# Side-chain requirements for a minibinder to a WYL domain-containing protein

A surface that mixes hydrocarbon with charge poses two problems: a binder must cover the nonpolar groups while leaving the charged ones paired or solvated. The site on this WYL domain-containing protein from Actinomycetes was such a surface, with leucines and alanines lying among basic and acidic residues. All structures and changes in binding were computed from modelled interfaces, not measured.

Target sequence: MRALAKLEQVLPARLRPRVGALHAATLSLPGAGPTVDAEVLTTIAAACRDHERLRFGYGDRDGTRTQRSVEPLRLVHTGRRWYLVAFDLDRAGWRTFRVDRIAEVPVTSFRFTPREPPAEDLAAYVSRQISTAPYPHQFVLRVAAPAEVLARRIPPTSGVVEAVDEHSCRVRTGANTLDTVPYYLAQWGFDFVIEEAPPGLVERLREVADRFARAVG

Starting binder, with three helices and 89 residues: STEEKIDDLLERLLDKLEEFQKAVEKGDKKKAAKAENDFFRILAELTKIMKKVKAEGPDSGVSPEFRQTANRVLGAILYIFVAIINSMQ

Structure prediction before any mutation:
Amino acid sequence: MRALAKLEQVLPARLRPRVGALHAATLSLPGAGPTVDAEVLTTIAAACRDHERLRFGYGDRDGTRTQRSVEPLRLVHTGRRWYLVAFDLDRAGWRTFRVDRIAEVPVTSFRFTPREPPAEDLAAYVSRQISTAPYPHQFVLRVAAPAEVLARRIPPTSGVVEAVDEHSCRVRTGANTLDTVPYYLAQWGFDFVIEEAPPGLVERLREVADRFARAVG
Amino acid sequence: STEEKIDDLLERLLDKLEEFQKAVEKGDKKKAAKAENDFFRILAELTKIMKKVKAEGPDSGVSPEFRQTANRVLGAILYIFVAIINSMQ
């Protein structure tokens, strides 16, 4: 396919690391998350450009299907998933929709006058929206490290890192299970204090600490 | 062939994507708008053909391997396009 070879030539330099190794095209595409039908993405992208309202069925987290009428603003890809930032007309608020949960091709309708966006940097906005919501176990840490140092150690989608001062930061983050939390926190290599914890996290941290204390006598 | 038509449309999308990127980098709003309009026109044509290919299945004359590769190339094109759009804020 000629287009595959040409893709590498057009690729912006900042995206080359994610699209490198195009000899296996599937390995070069961003994200390992669910694939999304190109017709869905195309319809949404065109509606964002042309300021056309969208109507679609949406699969909520609990599996419930709801109909949504929205003013689409922007598509965002986080490296794992496609998201749509849109104003939900029925709920009168901004929502960040997972595009993989949009059932069927969205139906376009009336044009709208764009409203003021929810943030100037929509990629950062989406990162904040998704970093705390997807995990059943969410917690807040005060970490004895500058925010930019910690942000280099953890993936951008792992948590929201906010500076407290030059030497410390606050992290809101989560996990699917508490079992592994002590080990990846230990890998960060900084002292931390728990500010907010779900049930069981403090007990799990103490269990692991006791195990290590016993190992060294 | 249908495979050649798809390959040609994907190449033309990449041409317009490159034009769009360069126009955005130069701040040339008129050229950026033209390239974006051309991109969406070609994208609509490609999407129509790929929808027909999906509906026809084995009778389409498009191999499963080619269709998978074309979908992944298109996904990458849309990813790059969205990244450019988001860099304009």
């Amino acid at each position: 396919m000629r287009a595959l070879a040409k893709l590498e030539q057009v690729l912006p330099a900042r995206l080359r690391p994610r699209v490198g190794a195009l000899h296996a095209a599937t390995l070069s595409l961003p994200g390992a998350g669910p694939t999304v039908d190109a017709e869905v993405l195309t319809t949404i992208a065109a509606a964002c450009r042309d300021h056309e309202r969208l109507r679609f069925g949406y699969g909520d987290r609990d599996g419930t299907r709801t109909q949504r009428s929205v003013e689409p603003l922007r598509l965002v890809h986080t490296g794992r998933r496609w998201y749509l930032v849109a104003f939900d007309l029925d709920r009168a608020g901004w929502r960040t929709f997972r595009v993989d949960r949009i059932a069927e091709v969205p139906v376009t309708s009336f044009r709208f006058t764009p409203r003021e966006p929810p943030a100037e940097d929509l990629a950062a906005y989406v990162s904040r929206q998704i970093s705390t919501a997807p995990y059943p176990h969410q917690f807040v840490l005060r970490v004895a490290a500058p925010a930019e140092v910690l942000a280099r150690r953890i993936p951008p989608t792992s948590g929201v890192v906010e500076a407290v001062d030059e030497h410390s930061c606050r992290v809101r983050t989560g996990a699917n299970t508490l079992d592994t939390v002590p080990y990846y926190l230990a890998q960060w290599g900084f002292d931390f204090v728990i500010e907010e914890a779900p049930p069981g996290l403090v007990e799990r941290l103490r269990e692991v600490a006791d195990r290590f204390a016993r190992a060294v006598g | 062939s249908t495979e050649e038509k798809i390959d040609d449309l994907l190449e033309r999308l990449l041409d317009k994507l490159e034009e769009f990127q360069k126009a955005v980098e130069k701040g040339d709003k008129k050229k950026a708008a033209k390239a974006e309009n051309d991109f969406f026109r070609i994208l609509a044509e490609l999407t129509k053909i790929m929808k027909k290919v999906k509906a026809e299945g084995p009778d389409s004359g498009v191999s499963p391997e080619f269709r998978q590769t074309a979908n992944r190339v298109l996904g990458a094109i849309l990813y790059i396009f969205v990244a450019i759009i988001n860099s304009m804020q």

Each variant was compared with the baseline, the best design up to that point. Residues belong to the binder unless assigned to the target.

## 1. Glu11Leu, Leu14Ile and Ala83Ser

Glu11 formed a salt bridge with target Arg2, Leu14 lay against target Ala3, Lys6, Leu7 and Val10, and Ala83 touched target Leu15. The substitutions were predicted to be neutral, and the baseline stood. Leu11 preserved packing without the bridge, while contacts with target Val10 and Leu15 lapsed, suggesting that all three interactions were dispensable.

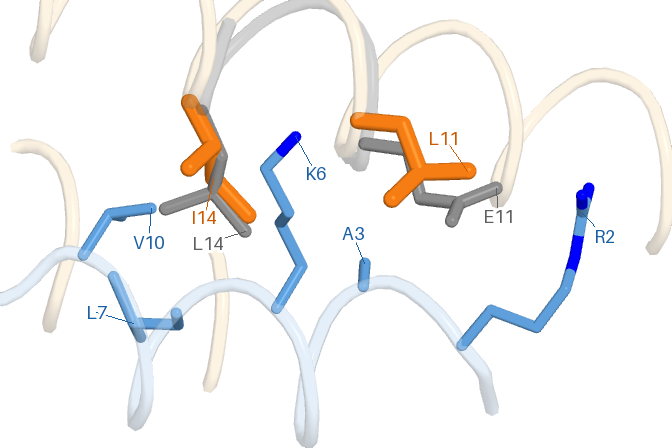
Leu14Ile and Glu11Leu near target Arg2, Lys6 and Val10, with old side chains gray, new ones orange and target residues blue. The close-ups each come from a single predicted structure, whose polar contacts are dashed; the text goes by what most predictions agree on, which may be fewer bonds.

## 2. Glu18Tyr, Arg72Ile and Leu78Tyr

The original residues touched target Val10, Thr26 and Leu41, respectively. Replacing them was predicted to be strongly deleterious, and no reliable binding arrangement emerged. Tyrosine may have been too bulky at 78, although its effect was not isolated.

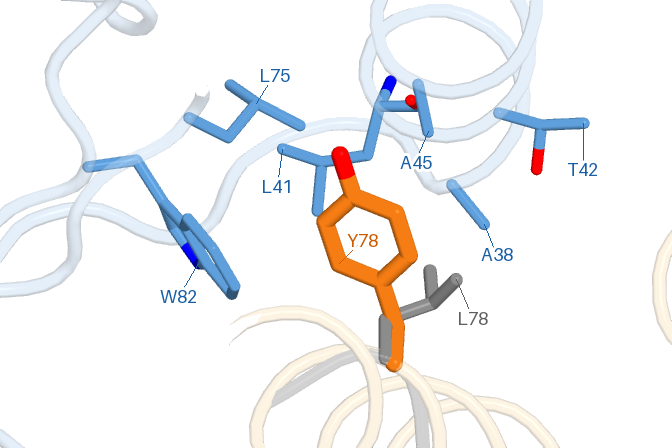
Leu78Tyr superposed on the earlier pose, near target Leu41 and Trp82.

## 3. Leu14Ile and Asn37Arg

Leu14 rested on the target's first helix, and Asn37 hydrogen-bonded to target Arg49. This pair was predicted to be deleterious. Ile14 again fell short of target Val10, and Arg37 only grazed target Arg49. Since isoleucine had been tolerated earlier, repulsion between the arginines was the likelier cause.

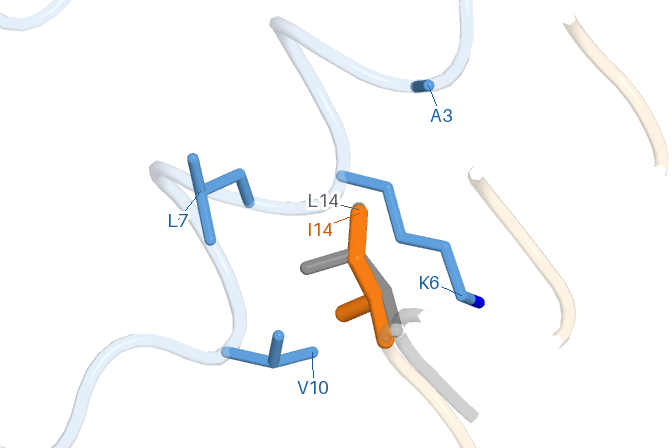
Leu14Ile beside target Ala3, Lys6, Leu7 and Val10.

## 4. Ala76Ile, Tyr79His and Val82Glu

In helix 3, Ala76 met target Leu7, Tyr79 met target His77 and Trp82, and Val82 met target Leu75 and Trp82. The variant was predicted to be strongly deleterious and could not be placed with confidence. Burying a carboxylate at 82 plausibly contributed, since it would shed water without gaining a partner.

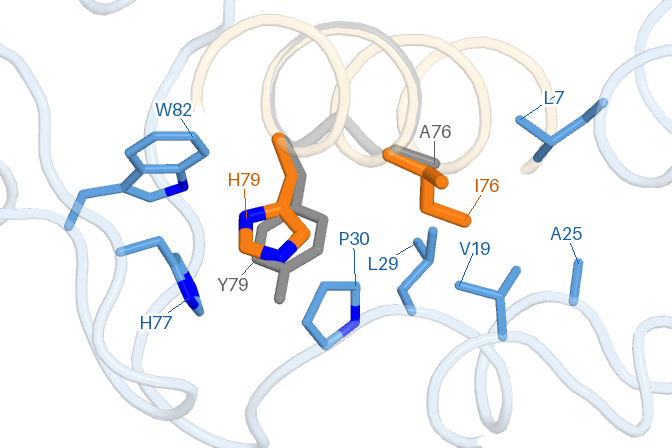
Tyr79His and Ala76Ile superposed on the earlier pose, near target Leu7, His77 and Trp82.

## 5. Leu14Glu and Asn86His

Leu14 covered a largely aliphatic patch, while Asn86 hydrogen-bonded to target Arg74 and the backbone of target Leu75. The combination was predicted to be strongly deleterious, leaving the binder's position uncertain. Charge on that patch, disrupted hydrogen bonding, or both could have been responsible.

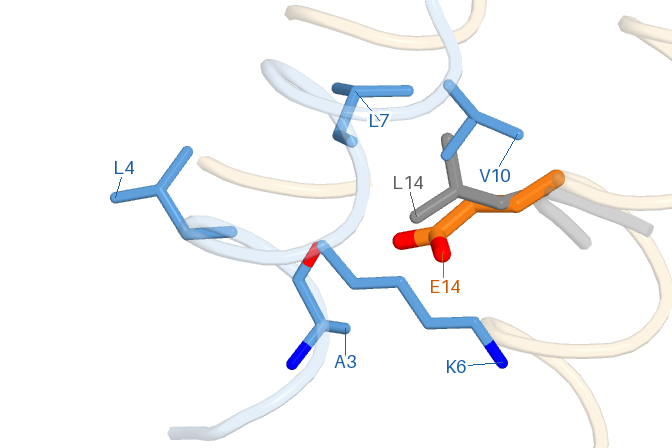
Leu14Glu near target Ala3, Leu7 and Val10.

## 6. Leu14Ile, Lys54Ala and Thr69Met

Leu14 contacted the target's first helix, Lys54 paired with target Asp37, and Thr69 touched target Met1. Together these substitutions were predicted to be beneficial and became the baseline. Ile14 packed as in earlier variants, Ala54 gave up the bridge, and Met69 retained its neighbour. Phe40 gained contact with target Thr42, and Leu43 and Leu78 with target Ala38, so better packing may have outweighed the polar losses.

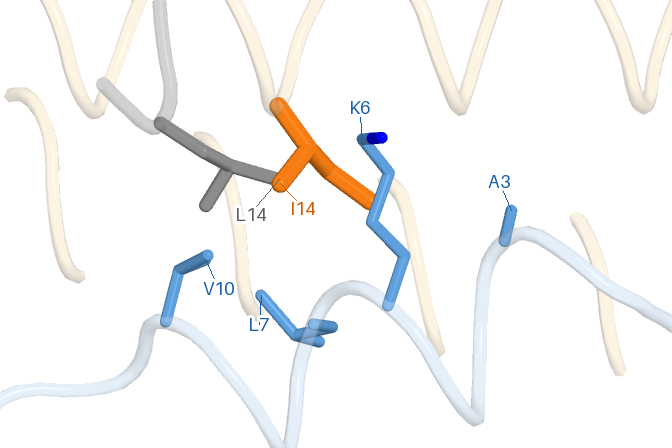
Leu14Ile against target Ala3, Lys6 and Leu7, with Val10 nearby.

## 7. Asn71Gln and Asn86Gln

Asn71 had no persistent target contact, and Asn86 now only packed against target Arg74. Lengthening both amides was predicted to be beneficial, and both were retained. Gln71 stayed off the interface, whereas Gln86 added packing and a backbone hydrogen bond with target Leu75. The extra methylene probably eased access to that strand.

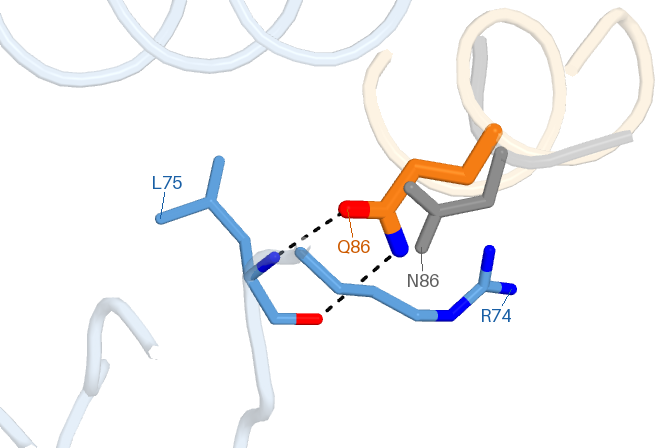
Asn86Gln beside target Arg74 and Leu75.

## 8. Phe40Leu and Leu43Phe

In helix 2, Phe40 lay on target Thr42 and Leu43 on target Ala38. The exchange was predicted to be strongly deleterious. Both positions kept their partners, but the bridge from Glu36 to target Arg49 disappeared. These contacts did not readily explain so large a penalty.

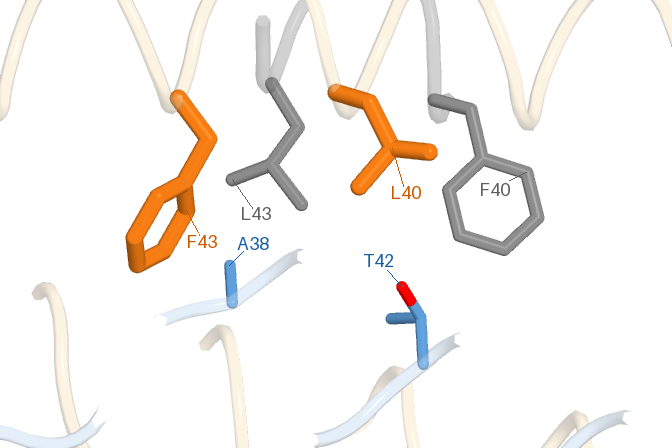
Leu43Phe and Phe40Leu beside target Ala38 and Thr42.

## 9. Tyr79His, Ala83Phe and Gln86Asn

Tyr79 packed against target Arg18, His77 and Trp82, Ala83 skimmed target Leu15, and Gln86 bonded to the backbone of target Leu75. The set was predicted to be strongly deleterious. His79 hydrogen-bonded to target His77 but lost target Arg18, and Asn86 lost target Leu75. Phe83 reached target Arg14 and Leu15, apparently without compensating for the two shortened side chains.

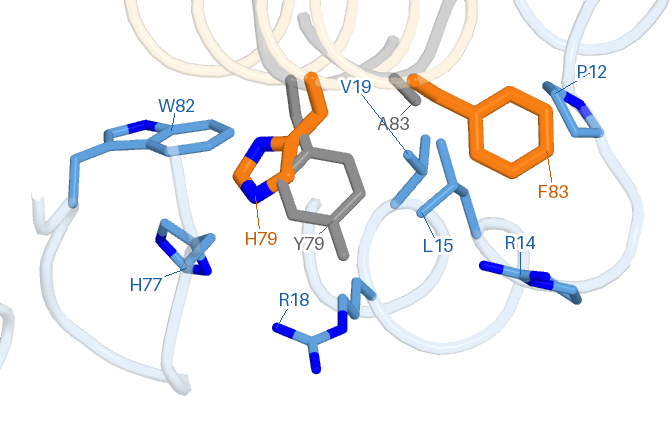
Tyr79His and Ala83Phe near target Leu15, Arg18, His77 and Trp82.

## 10. Asp7Val, Leu43Tyr and Ile77Met

Asp7 bonded to the backbone of target Arg2 and Ala3 and paired with that arginine's charge; Leu43 touched target Ala38, and Ile77 brushed target Leu7. These changes were predicted to be strongly deleterious. The binder shifted, with Val7, Met77 and Glu11 losing contact, although Tyr43 kept its partner. Valine's side chain cannot accept hydrogen bonds, which may have unmoored helix 1.

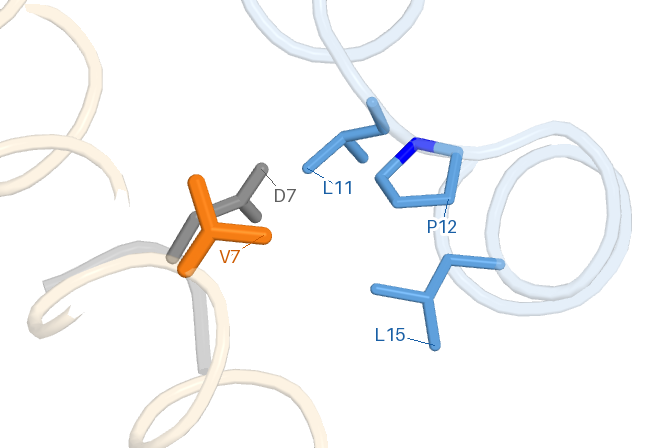
Asp7Val with the old binder superposed on the new pose, near target Leu11, Pro12 and Leu15.

## 11. Glu18Gln, Glu25Gln and Leu78Val

Glu18 touched target Val10, Glu25 grazed target Arg14, and Leu78 lay on target Ala38 and Leu41. The variant was predicted to be beneficial and became the baseline. Gln18 kept its contact, Gln25 had none, and Val78 added target Thr42. Leu43 and Thr47 also reached target Glu39, suggesting that the smaller valine let helix 2 settle closer, though the glutamines may have contributed.

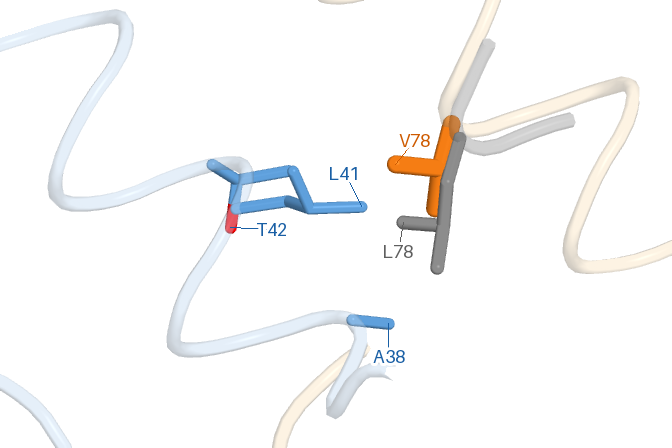
Leu78Val among target Ala38, Leu41 and Thr42.

## 12. Glu11Met, Gln68Ala and Met88Gln

Glu11 paired with target Arg2, Gln68 touched target Pro30, and Met88 lay along target Arg49. The net effect was predicted to be neutral, so none was adopted. Met11 kept the packing, Ala68 lost contact, and Gln88 added a hydrogen bond to target Arg49. Position 11 again seemed not to need its charge.

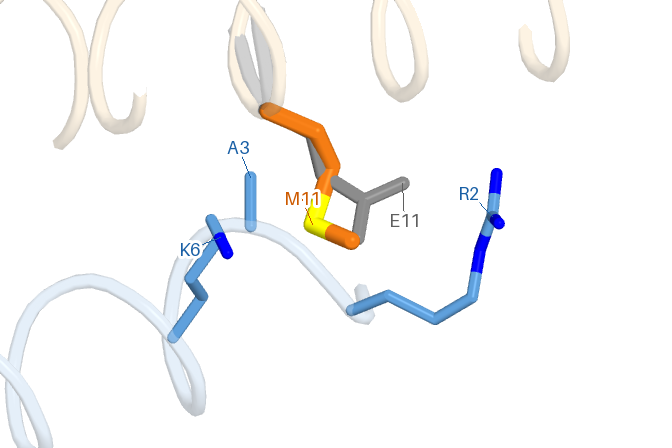
Glu11Met beside target Arg2, Ala3 and Lys6.

## 13. Glu36Tyr and Ala83Val

Glu36 formed a salt bridge with target Arg49, while Ala83 had no stable partner. This variant was predicted to be strongly deleterious. In a shifted pose, Tyr36 met target Val36, Ala38 and Leu41, Val83 touched target Leu15, and Leu43 lost its contacts. The new interactions apparently came at the expense of helix 2's fit.

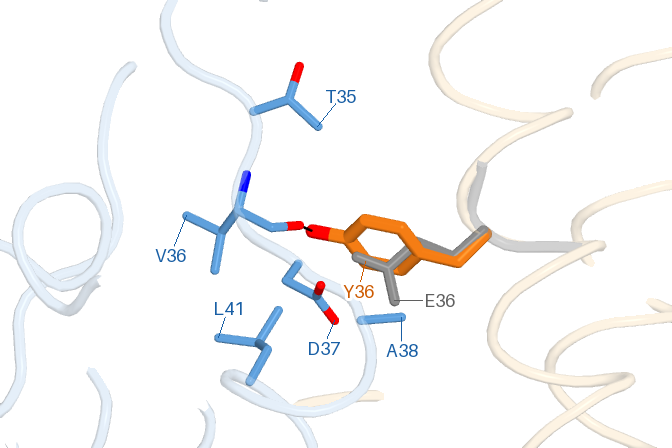
Glu36Tyr with the old binder superposed on the new pose, near target Val36, Ala38 and Leu41.

## 14. Asp7Glu, Gln68Ala and Gln86Asn

Asp7 engaged target Arg2 and Ala3, Gln68 target Pro30, and Gln86 target Arg74 and Leu75. The substitutions were predicted to be deleterious. Glu7 kept the backbone bonds but not the bridge, Ala68 disengaged, and Asn86 again lost target Leu75. As Ala68 had been tolerated before, side-chain length at 7 or 86 probably mattered more.

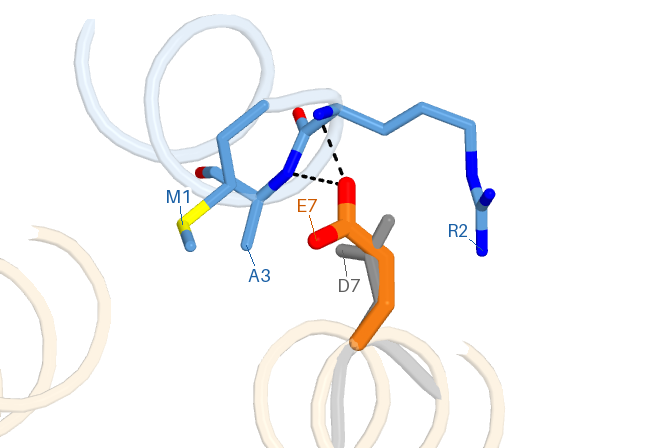
Asp7Glu beside target Met1, Arg2 and Ala3.

## 15. Asp7Phe, Ala44Ile and Val82Leu

Asp7 bonded to the target's N-terminal residues, Ala44 skimmed target Glu39, and Val82 nestled against target Ala45, Leu75 and Trp82. Enlarging all three was predicted to be strongly deleterious, with no dependable pose. Lost hydrogen bonds and crowding were both plausible causes.

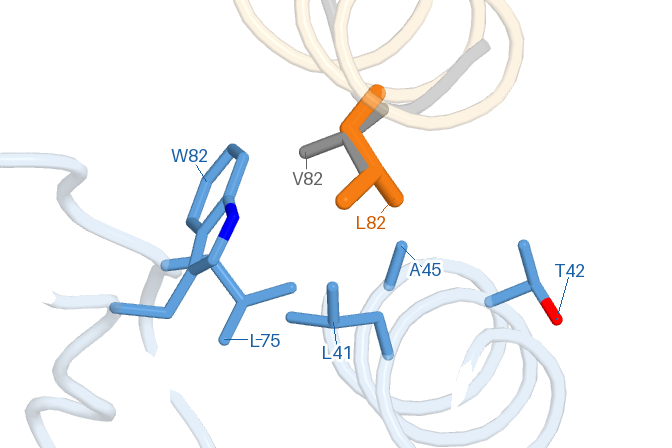
Val82Leu superposed on the earlier pose, near target Ala45, Leu75 and Trp82.

## 16. Ala44Ser and Ala76Gln

Ala44 lay just within reach of target Glu39, and Ala76 of target Leu7 and Leu22. The pair was predicted to be neutral and was not retained. Ser44 remained marginal, while Gln76 packed against target Leu7 and Val19 and hydrogen-bonded to target His23. Desolvating the amide may have offset these gains.

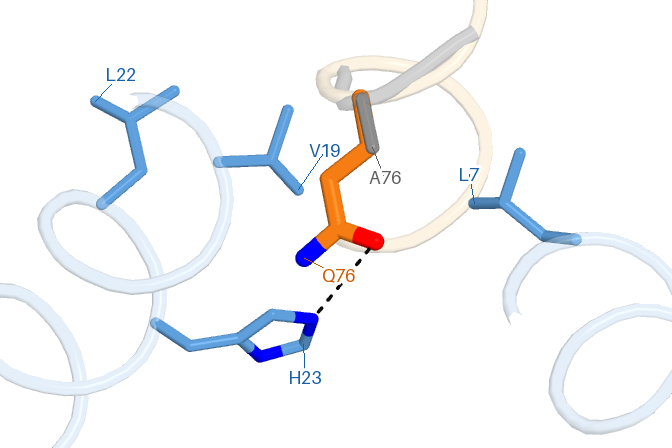
Ala76Gln among target Leu7, Val19, Leu22 and His23.

## What the predictions favored

Variant 11 was the best overall, with a confidently modelled interface and a large predicted improvement over the start. It carried Leu14Ile, Glu18Gln, Glu25Gln, Lys54Ala, Thr69Met, Asn71Gln, Leu78Val and Asn86Gln.

Final sequence: STEEKIDDLLERLIDKLQEFQKAVQKGDKKKAAKAENDFFRILAELTKIMKKVAAEGPDSGVSPEFRQMAQRVLGAIVYIFVAIIQSMQ

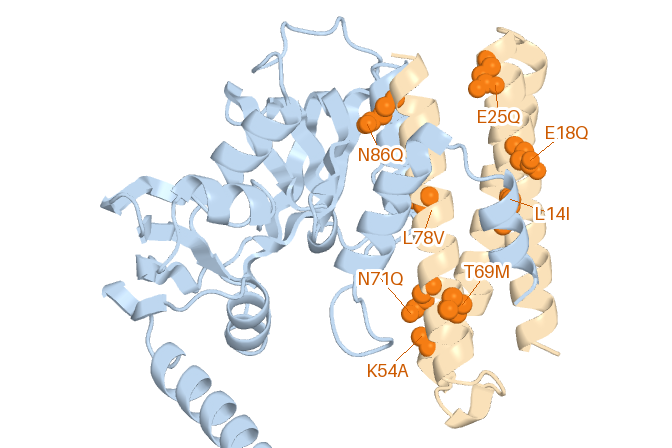
The final complex, with the target pale blue, the binder pale orange and substituted side chains as orange spheres.

Because substitutions came in groups, preferences at single positions remained inferences. The predictions favored a closely fitted nonpolar centre: an aliphatic residue at 14, compact valines at 78 and 82, Phe40 and Leu43 over target Thr42, and Tyr79 against target Trp82. Around it they favored polar groups of suitable reach: Asp7 at the target's N-terminus, Glu36 opposite target Arg49, and Gln86 at the backbone of target Leu75.

Positions 11, 68 and 88 appeared permissive. The predictions disfavored acids at 14 or 82, aromatic rings at 36, 43 or 78, histidine at 79, nonpolar residues at 7, and positive charge facing target Arg49.